The starting design is a nanobody modelled against a helical face of an acyl carrier protein from Bacillota, with all three CDR loops and one framework residue in contact. Every structure and verdict here is a computer's estimate of the interface, and none comes from an experiment.

Target: MDKLLEILQEVNETVDYTKEEHLIDKGILDSLAILALVTEIENEFDIEISPINLVPANFNSMESLMAMINQIKEEQ

Starting nanobody: QVQLVETGGGSVQAGDSLTLSCAASERVISTYVIGWYRQVPGKEREPVAALNPSSGLTNYADSVEGRFTISRDNAKNTMYLRMSSLKPEDTAVYYCAALWFSRGEGMRYYWGQGTQVTVSS

Predicted starting complex, target first:
């Protein structure tokens, strides 16, 4: 939760992640950034994010990212 | 310092194959998220293929999936883009890229100079 915000702020500190819902659509996160972000999230939350989860719906907002993380943690 | 140098561009016919190379500074290919972008004159640079060396995850643009393959050789600090079944729409300047992201240091992109690929019908 707070850790996810910290990671996202290091990608781009000018974005209001509590309100932004188009991180992918607006190009704030591109292909390389997404792959880098996956690694940092996996390390921070001790999860493994499979390729099936790499879809815009999971990455377009901080809320959807946190929901994906929580779902994966419950499955492990 | 990060250095990236593309080679292998050129002119080919539709249906041909071409392999681009990106020679990189020590440890870049093994530690950075790496990939290829392309730019058609008058348009924005777009991602083509990406590889995260720590996870092995790859990502391809829909327009190239099944035709292009990103790969690497860590010993040579070189990454590759194998392009097959080339189309005139693939004509662009191709850039190799590396992205560093580390907690506490932030995110930074590094770019090569670009290599032209021209595909004639």
């Amino acid at each position: 939760m707070d850790k996810l915000l910290e990671i996202l702020q290091e990608v781009n500190e000018t974005v209001d992640y509590t309100k932004e819902e188009h991180l992918i659509d607006k190009g704030i996160l591109d292909s390389l950034a997404i792959l880098a972000l996956v690694t940092e999230i996996e390390n921070e939350f001790d999860i493994e994010i499979s390729p099936i989860n790499l879809v815009p719906a999971n990455f377009n907002s901080m809320e959807s990212l946190m929901a994906m993380i929580n779902q994966i943690k419950e499955e492990q | 310092q990060v250095q990236l140098v593309e080679t292998g561009g050129g002119s080919v016919q539709a249906g041909d194959s071409l392999t681009l190379s990106c020679a990189a500074s020590e440890r870049v290919i093994s530690t950075y998220v790496i990939g290829w972008y392309r730019q058609v004159p008058g348009k924005e640079r777009e991602p083509v293929a990406a590889l995260n060396p720590s996870s092995g995850l790859t990502n391809y643009a829909d327009s190239v999936e099944g035709r292009f393959t990103i790969s690497r050789d860590n010993a040579k600090n070189t990454m590759y883009l194998r392009m097959s079944s080339l189309k005139p729409e693939d004509t662009a300047v191709y850039y190799c890229a590396a992205l560093w992201f580390s907690r506490g240091e932030g995110m930074r992109y590094y770019w090569g100079q670009g290599t032209q690929v021209t595909v004639s019908s």

Residues are numbered sequentially along each chain, without an antibody numbering scheme. The nanobody's V33, A50, L57 and L99 cover a nonpolar patch around the target's L32, A33, L35 and A36. On one side, its Y37 and Y109 hydrogen-bond to the target's D30. On the other, CDR3 reaches the target's glutamates E6, E10, E40 and E44. Each mutant carries two changes to the nanobody and is compared with the parent sequence, meaning the best design so far.

What happens with G104->N/Y109->V? In CDR3, the backbone of G104 hydrogen-bonds to the target's E10, while Y109 bonds to the target's D30 and rests against its L32.

Prediction: The mutant comes out far behind, with no reliable placement on the target. Valine has neither tyrosine's reach nor its hydroxyl, and asparagine may strain a loop shaped around glycine. Either could be responsible.

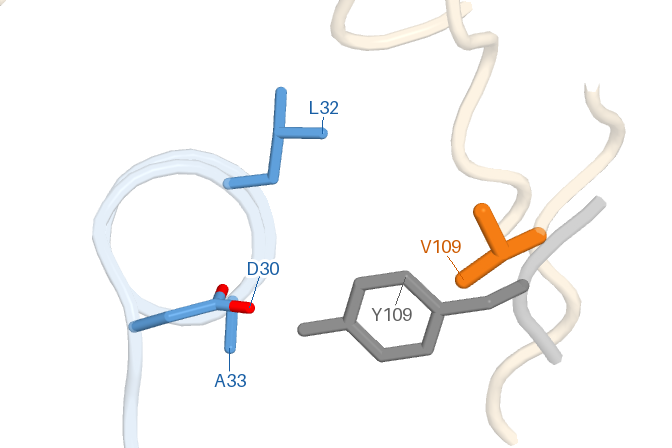
Y109->V beside the target's D30, L32 and A33, with the old side chain gray, the new one orange and target residues blue. Each close-up shows one of several predicted models, with close polar atoms joined by dashes; the description keeps to bonds found in a majority of the models.

How does S54->G/R103->G fare? S54, in CDR2, only grazes the target's T39. R103, in CDR3, forms salt bridges with the target's E6, E10 and E44 and lies against its I7.

Prediction: Far behind, and the complex becomes uncertain. Removing a positive charge from a cluster of acids is the likelier cause, although two new glycines could also loosen the loops.

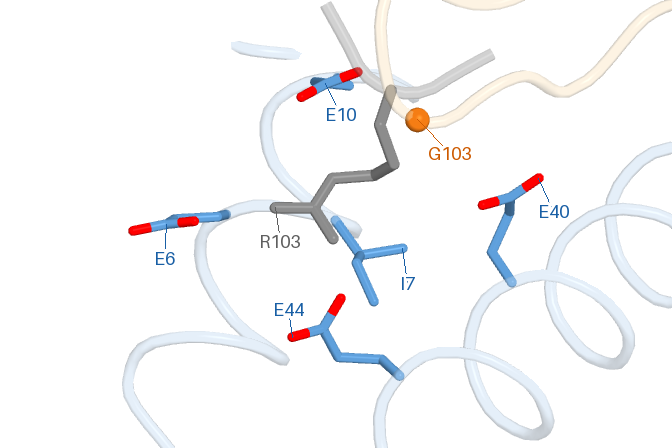
R103->G overlaid on the parent's pose, near the target's E6, E10 and E44.

What about L99->I/G104->K? L99, in CDR3, sits against the target's L32 and A33, and G104 supplies its backbone bond to the target's E10.

Prediction: This pair falls well behind the parent sequence and has no convincing docked arrangement. Lysine looks suited to an acidic surface, but the loop may lack room for it. Isoleucine branches closer to the backbone than leucine, which could also spoil the fit.

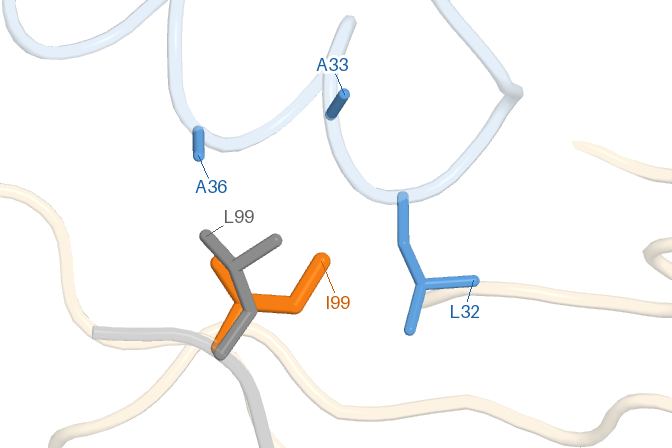
L99->I next to the target's L32, A33 and A36.

Where does G104->H/Y109->L land? These changes revisit the glycine bonded to the target's E10 and the tyrosine that meets its D30 and L32.

Prediction: It lands far behind, without a dependable pose. Leucine keeps some nonpolar bulk but cannot donate a hydrogen bond. Asparagine, lysine and histidine at 104 have all accompanied large losses, consistent with a need for glycine, though each came with another change.

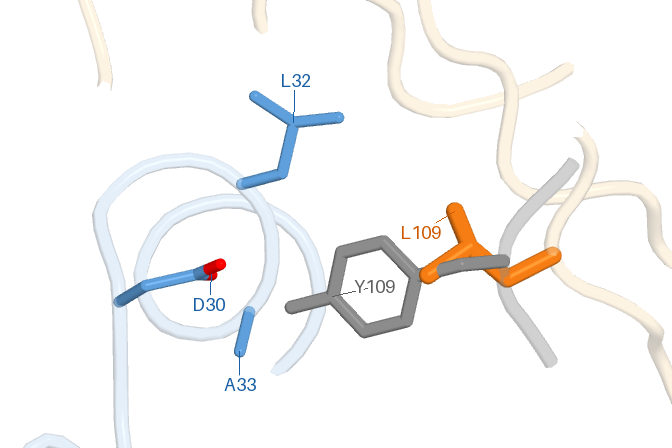
Y109->L overlaid on the parent's pose, beside the target's D30 and L32.

What follows from V33->E/M107->Y? V33, in CDR1, contacts the target's L32, L35 and A36. M107, in CDR3, contacts the target's V11 and A33.

Prediction: The mutant trails by a wide margin and cannot be placed with confidence. Glutamate brings a negative charge to a greasy patch on an already acidic protein, a plausible mismatch. The tyrosine's share is unknown.

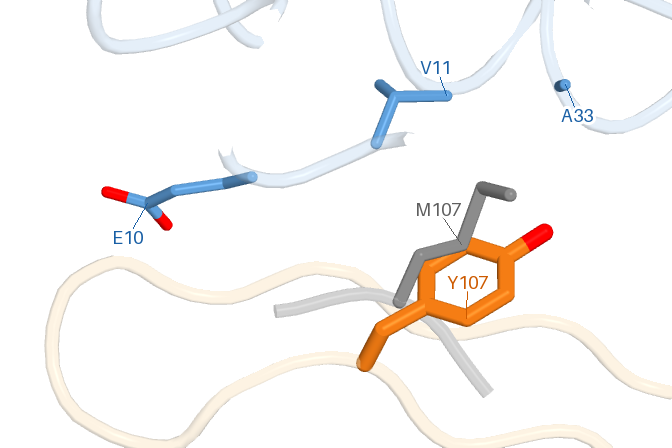
M107->Y overlaid on the parent's pose, near the target's E10, V11 and A33.

What does A50->W/R103->N do? A50, in CDR2, fits against the target's S31 and L32, while R103 bridges three target glutamates.

Prediction: It drops far behind, leaving the pose unresolved. Tryptophan may crowd a space that fits a methyl group, and the short, neutral asparagine cannot replace arginine's salt bridges.

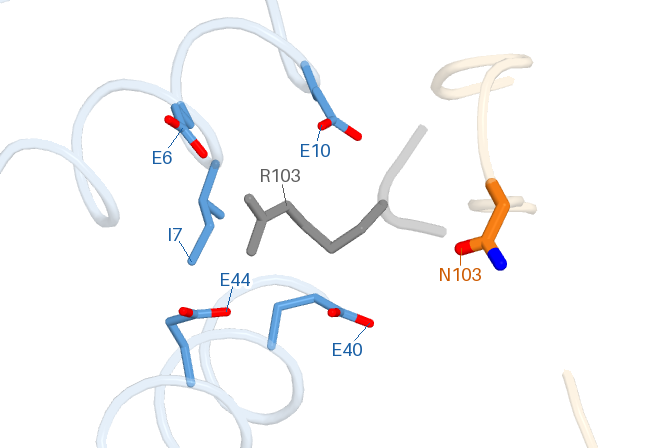
R103->N overlaid on the parent's pose, near the target's E6, E10 and E44.

How does L99->M/Y109->E compare? Both old residues touch the target's L32, with L99 also reaching its A33 and Y109 bonding to its D30.

Prediction: The parent sequence stays far ahead, and the mutant has no trustworthy pose. Glutamate would face the target's D30 with a like charge, which probably outweighs the milder swap to methionine.

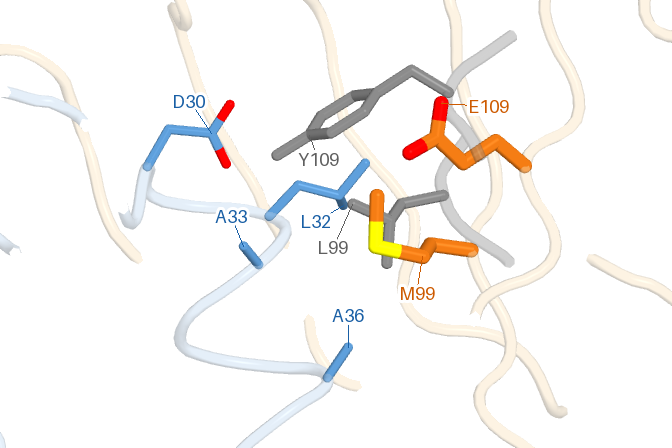
L99->M/Y109->E around the target's D30, L32, A33 and A36.

And L57->F/Y109->F? L57, in CDR2, lies against the target's L35, P51 and L54. Y109 meets the target's D30 and L32.

Prediction: This mutant also ends far behind, its docking uncertain. Phenylalanine at 109 keeps the ring and loses only the hydroxyl, hinting that the bond to D30 matters. However, a larger residue at 57 could be disruptive on its own.

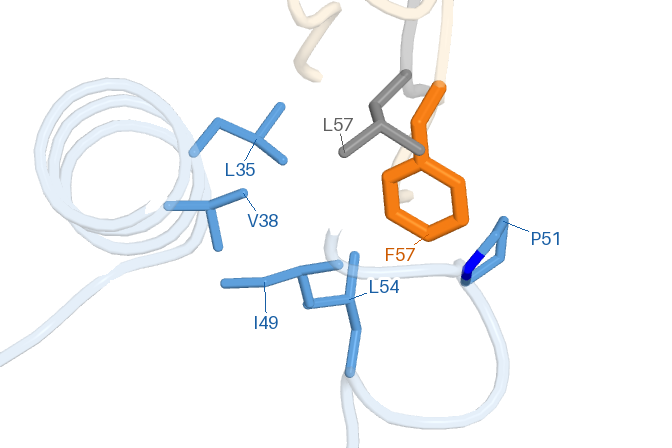
L57->F near the target's L35, P51 and L54.

What comes of S102->R/G106->P? Both old residues are in CDR3 and only brush the target's E10.

Prediction: The mutant comes out ahead and becomes the parent sequence. The new side chains still hardly meet the target, but their surroundings shift. The nanobody's N59 gains a hydrogen bond to the target's S31, F101 reaches the target's L37, and M107 forms a backbone-to-backbone bond with the target's E10. L57 loses the target's P51, and Y109 loses its L32. Proline may steady the loop while arginine complements the acidic surface, but their effects cannot be separated.

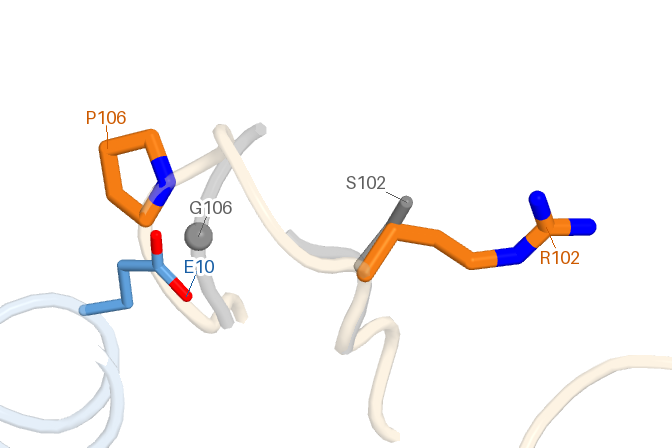
S102->R/G106->P with the target's E10.

How does G35->D/N59->A perform? G35, in CDR1, is just within reach of the target's L32. N59, in CDR2, now bonds to the target's S31.

Prediction: It finishes far behind, with no credible pose. Alanine cannot keep the hydrogen bond, and aspartate puts bulk and charge near a target leucine where there was no side chain.

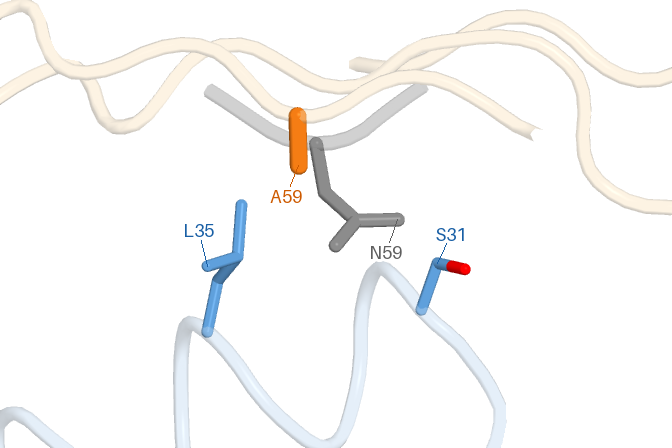
N59->A overlaid on the parent's pose, beside the target's S31 and L35.

What is the effect of S54->P/L57->T? In CDR2, S54 skims the target's T39 and L57 leans on its L35.

Prediction: The mutant comes out behind. T57 still meets the target's L35, but P54 makes no consistent contact. The nanobody's N52 loses its bond to the backbone of that leucine, and N59 loses its bond to the target's S31. Both losses are at unchanged residues, suggesting that CDR2 has shifted.

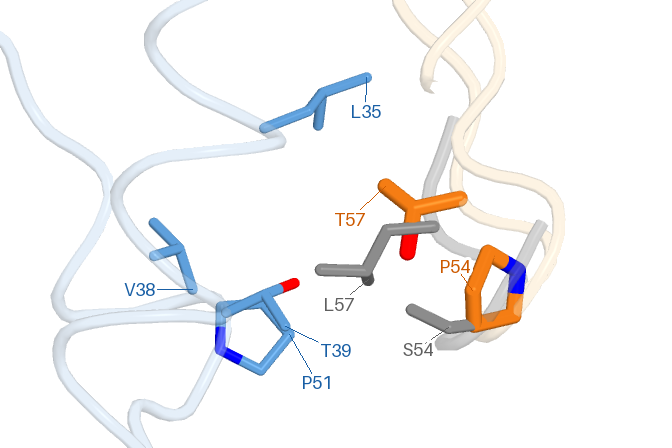
S54->P/L57->T near the target's L35, T39 and P51.

What happens with R102->N/E105->R? These CDR3 residues both have only glancing contact with the target's E10.

Prediction: This one falls behind too. The new residues remain peripheral. The nanobody's F101 loses the target's V11, while L57 and Y109 regain the target's P51 and L32, respectively. The contacts do not explain the result, and a higher net positive charge is evidently not enough.

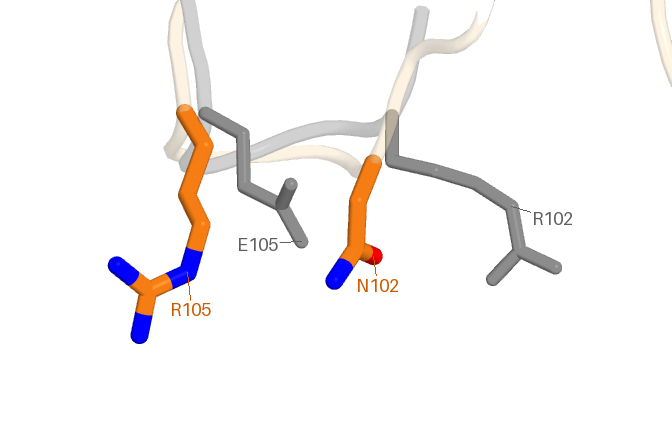
R102->N/E105->R, with no target residue close enough to be drawn.

Where does V33->A/F101->Y leave the design? The nanobody's V33 now touches the target's L32 and A36. F101, in CDR3, spreads across the target's I7, E10, V11, A36, L37 and E40.

Prediction: It moves ahead, and both changes are carried forward. The new alanine only grazes the target's L32, and Y101 settles against the target's A36, T39 and E40. R103 adds a backbone bond to the target's E40, L57 recovers the target's P51, and M107 trades the target's A33 for its E10. The smaller residue at 33 may make room for the ring to move, with tyrosine suiting its more polar surroundings.

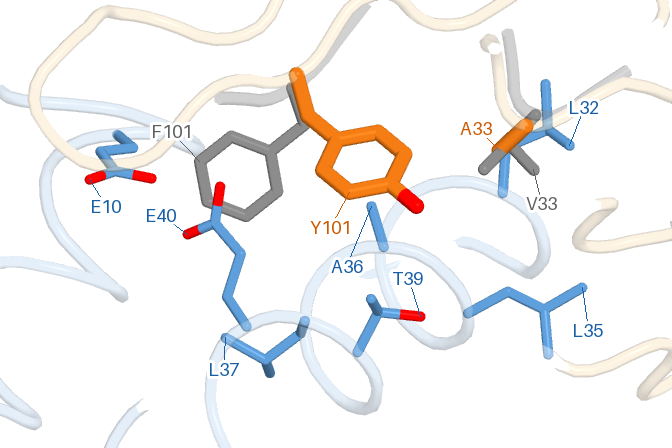
V33->A/F101->Y among the target's L32, A36, T39 and E40.

What about G35->M/Y109->V? G35 has slight contact with the target's L32, and Y109 bonds to the target's D30 and sits against L32.

Prediction: Far behind, with the placement again in doubt. Valine gives up the hydrogen bond. At 35, both a charged and a nonpolar replacement have now appeared in large losses, so space may be limiting, though neither was tried alone.

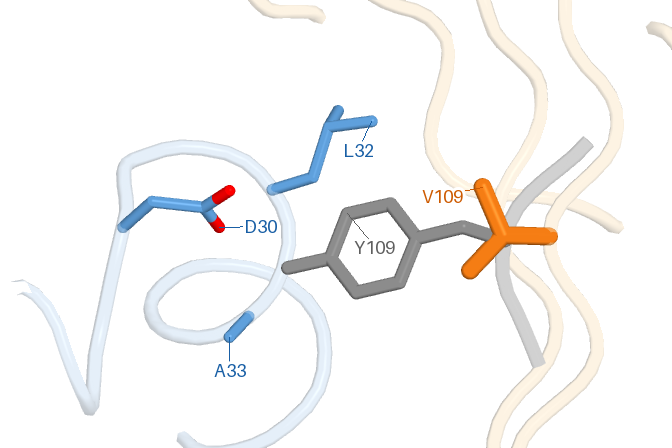
Y109->V overlaid on the parent's pose, beside the target's D30 and L32.

How does E105->K/M107->F fare? E105 lies at the fringe of the target's E10. M107 bonds to that glutamate backbone to backbone and contacts the target's E10, V11 and A36.

Prediction: The pair comes out ahead and gives a new parent sequence. F107 keeps methionine's contacts and adds the target's A33, which the nanobody's L99 relinquishes. K105 stays peripheral. The ring may fill this nonpolar spot better, and the charge reversal may ease repulsion, but neither change can take sole credit.

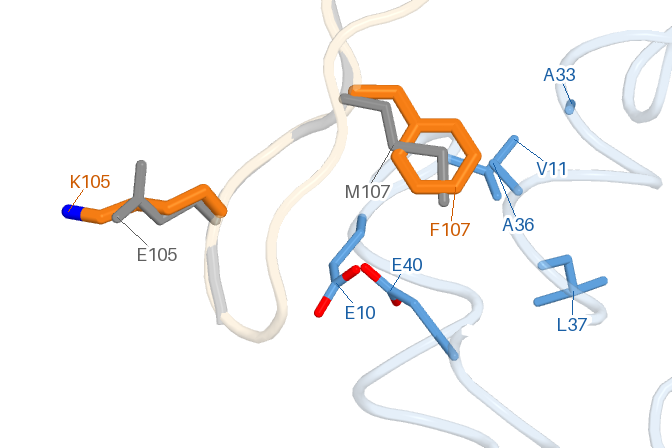
E105->K/M107->F near the target's E10, V11, A33 and A36.

What does Y101->F/R103->K do? Y101 rests on the target's A36, T39 and E40. R103 bridges the target's E6, E10 and E44, touches its I7 and bonds through the backbone to its E40.

Prediction: Conservative as it looks, the mutant ends far behind. K103 keeps the backbone bond but bridges only to E6, and F101 leaves the target's T39 for the region around its I7 and L37. The nanobody's A33 and L99 gain nonpolar contacts, yet its A50 and N59 lose the target's S31, and F107 loses its backbone bond. Arginine's broad charged head probably spans the acids in a way lysine cannot, though the ring's shift may also contribute.

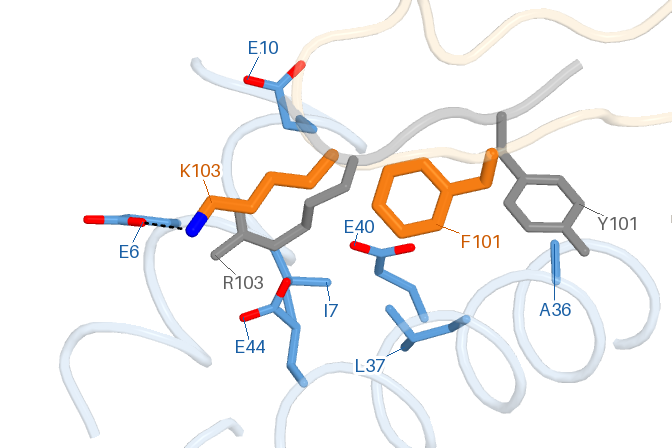
Y101->F/R103->K with the target's E6, I7, E10, E40 and E44.

How does N52->L/F107->Y compare? N52, in CDR2, lies against the target's L35 and hydrogen-bonds to its backbone and to the target's T39. F107 covers the target's E10, V11, A33 and A36 and has a backbone bond to E10.

Prediction: The mutant places behind the parent sequence. Y107 keeps those contacts and adds hydrogen bonds to the target's E40 and L37 backbone, while A50 gains the target's L35. L52 still touches L35 but loses both of asparagine's bonds. That loss may outweigh the gains, possibly by leaving polar target atoms covered without a partner.

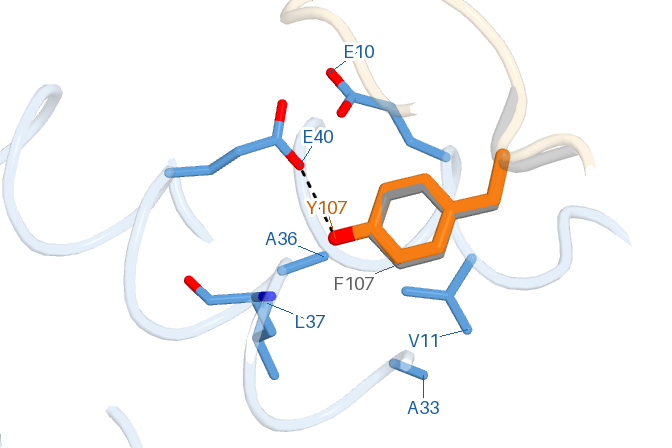
F107->Y near the target's E10, V11, L37 and E40.

What comes of L51->K/Y101->F? L51, in CDR2, scarcely reaches the target's L35, and Y101 contacts the target's A36, T39 and E40.

Prediction: It comes out far behind. K51 remains marginal, F101 swaps the target's T39 for its E10, and N59 loses its bond to the target's S31. Both returns to phenylalanine lose T39 and that bond, suggesting tyrosine helps position this version of the design. Lysine at 51 could also disturb the nanobody's own packing.

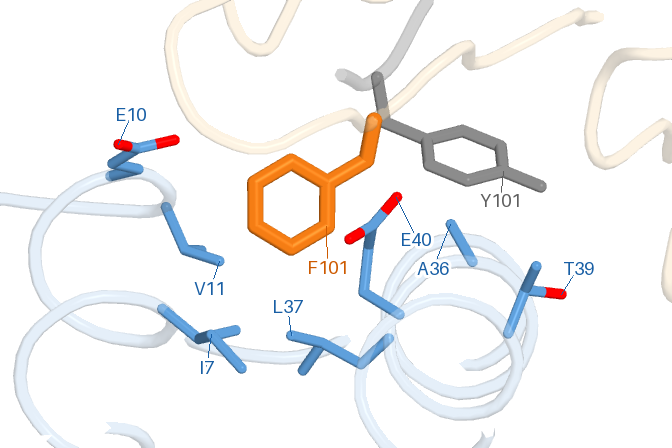
Y101->F beside the target's E10, A36, T39 and E40.

The best design overall carries V33->A/F101->Y/S102->R/E105->K/G106->P/M107->F. It comes out far ahead of the start in the prediction, with a confidently modelled interface.

Final nanobody: QVQLVETGGGSVQAGDSLTLSCAASERVISTYAIGWYRQVPGKEREPVAALNPSSGLTNYADSVEGRFTISRDNAKNTMYLRMSSLKPEDTAVYYCAALWYRRGKPFRYYWGQGTQVTVSS

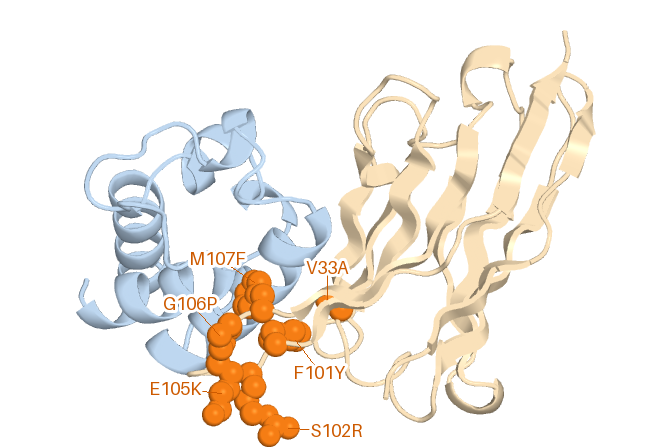
The final complex, with the target pale blue, the nanobody pale orange and side chains that differ from the start as orange spheres.

Because the changes came in pairs, what this target wants can only be inferred. The predictions favor a binder that covers the nonpolar patch and supplies hydrogen-bond donors and positive charge around it. Arginine at 103 spans the target's E6, E10 and E44, and tyrosines at 37 and 109 bond to the target's D30. In CDR2, N52 bonds to the target's L35 backbone and T39, S54 to T39, and N59 to the target's S31.

For packing, the predictions favor small residues at binder positions 33 and 50, leucines at 57 and 99, tyrosine at 101 against the target's A36, T39 and E40, and phenylalanine at 107 over its V11, A33 and A36. Glycines are best kept at 35 and 104, with R102, K105 and P106 at the edge of the interface. The predictions argue against acidic side chains facing the target's D30 or nonpolar patch, against bulk at the glycines or A50, and against giving up R103, Y109 or the CDR2 hydrogen bonds, even for a similar-looking residue.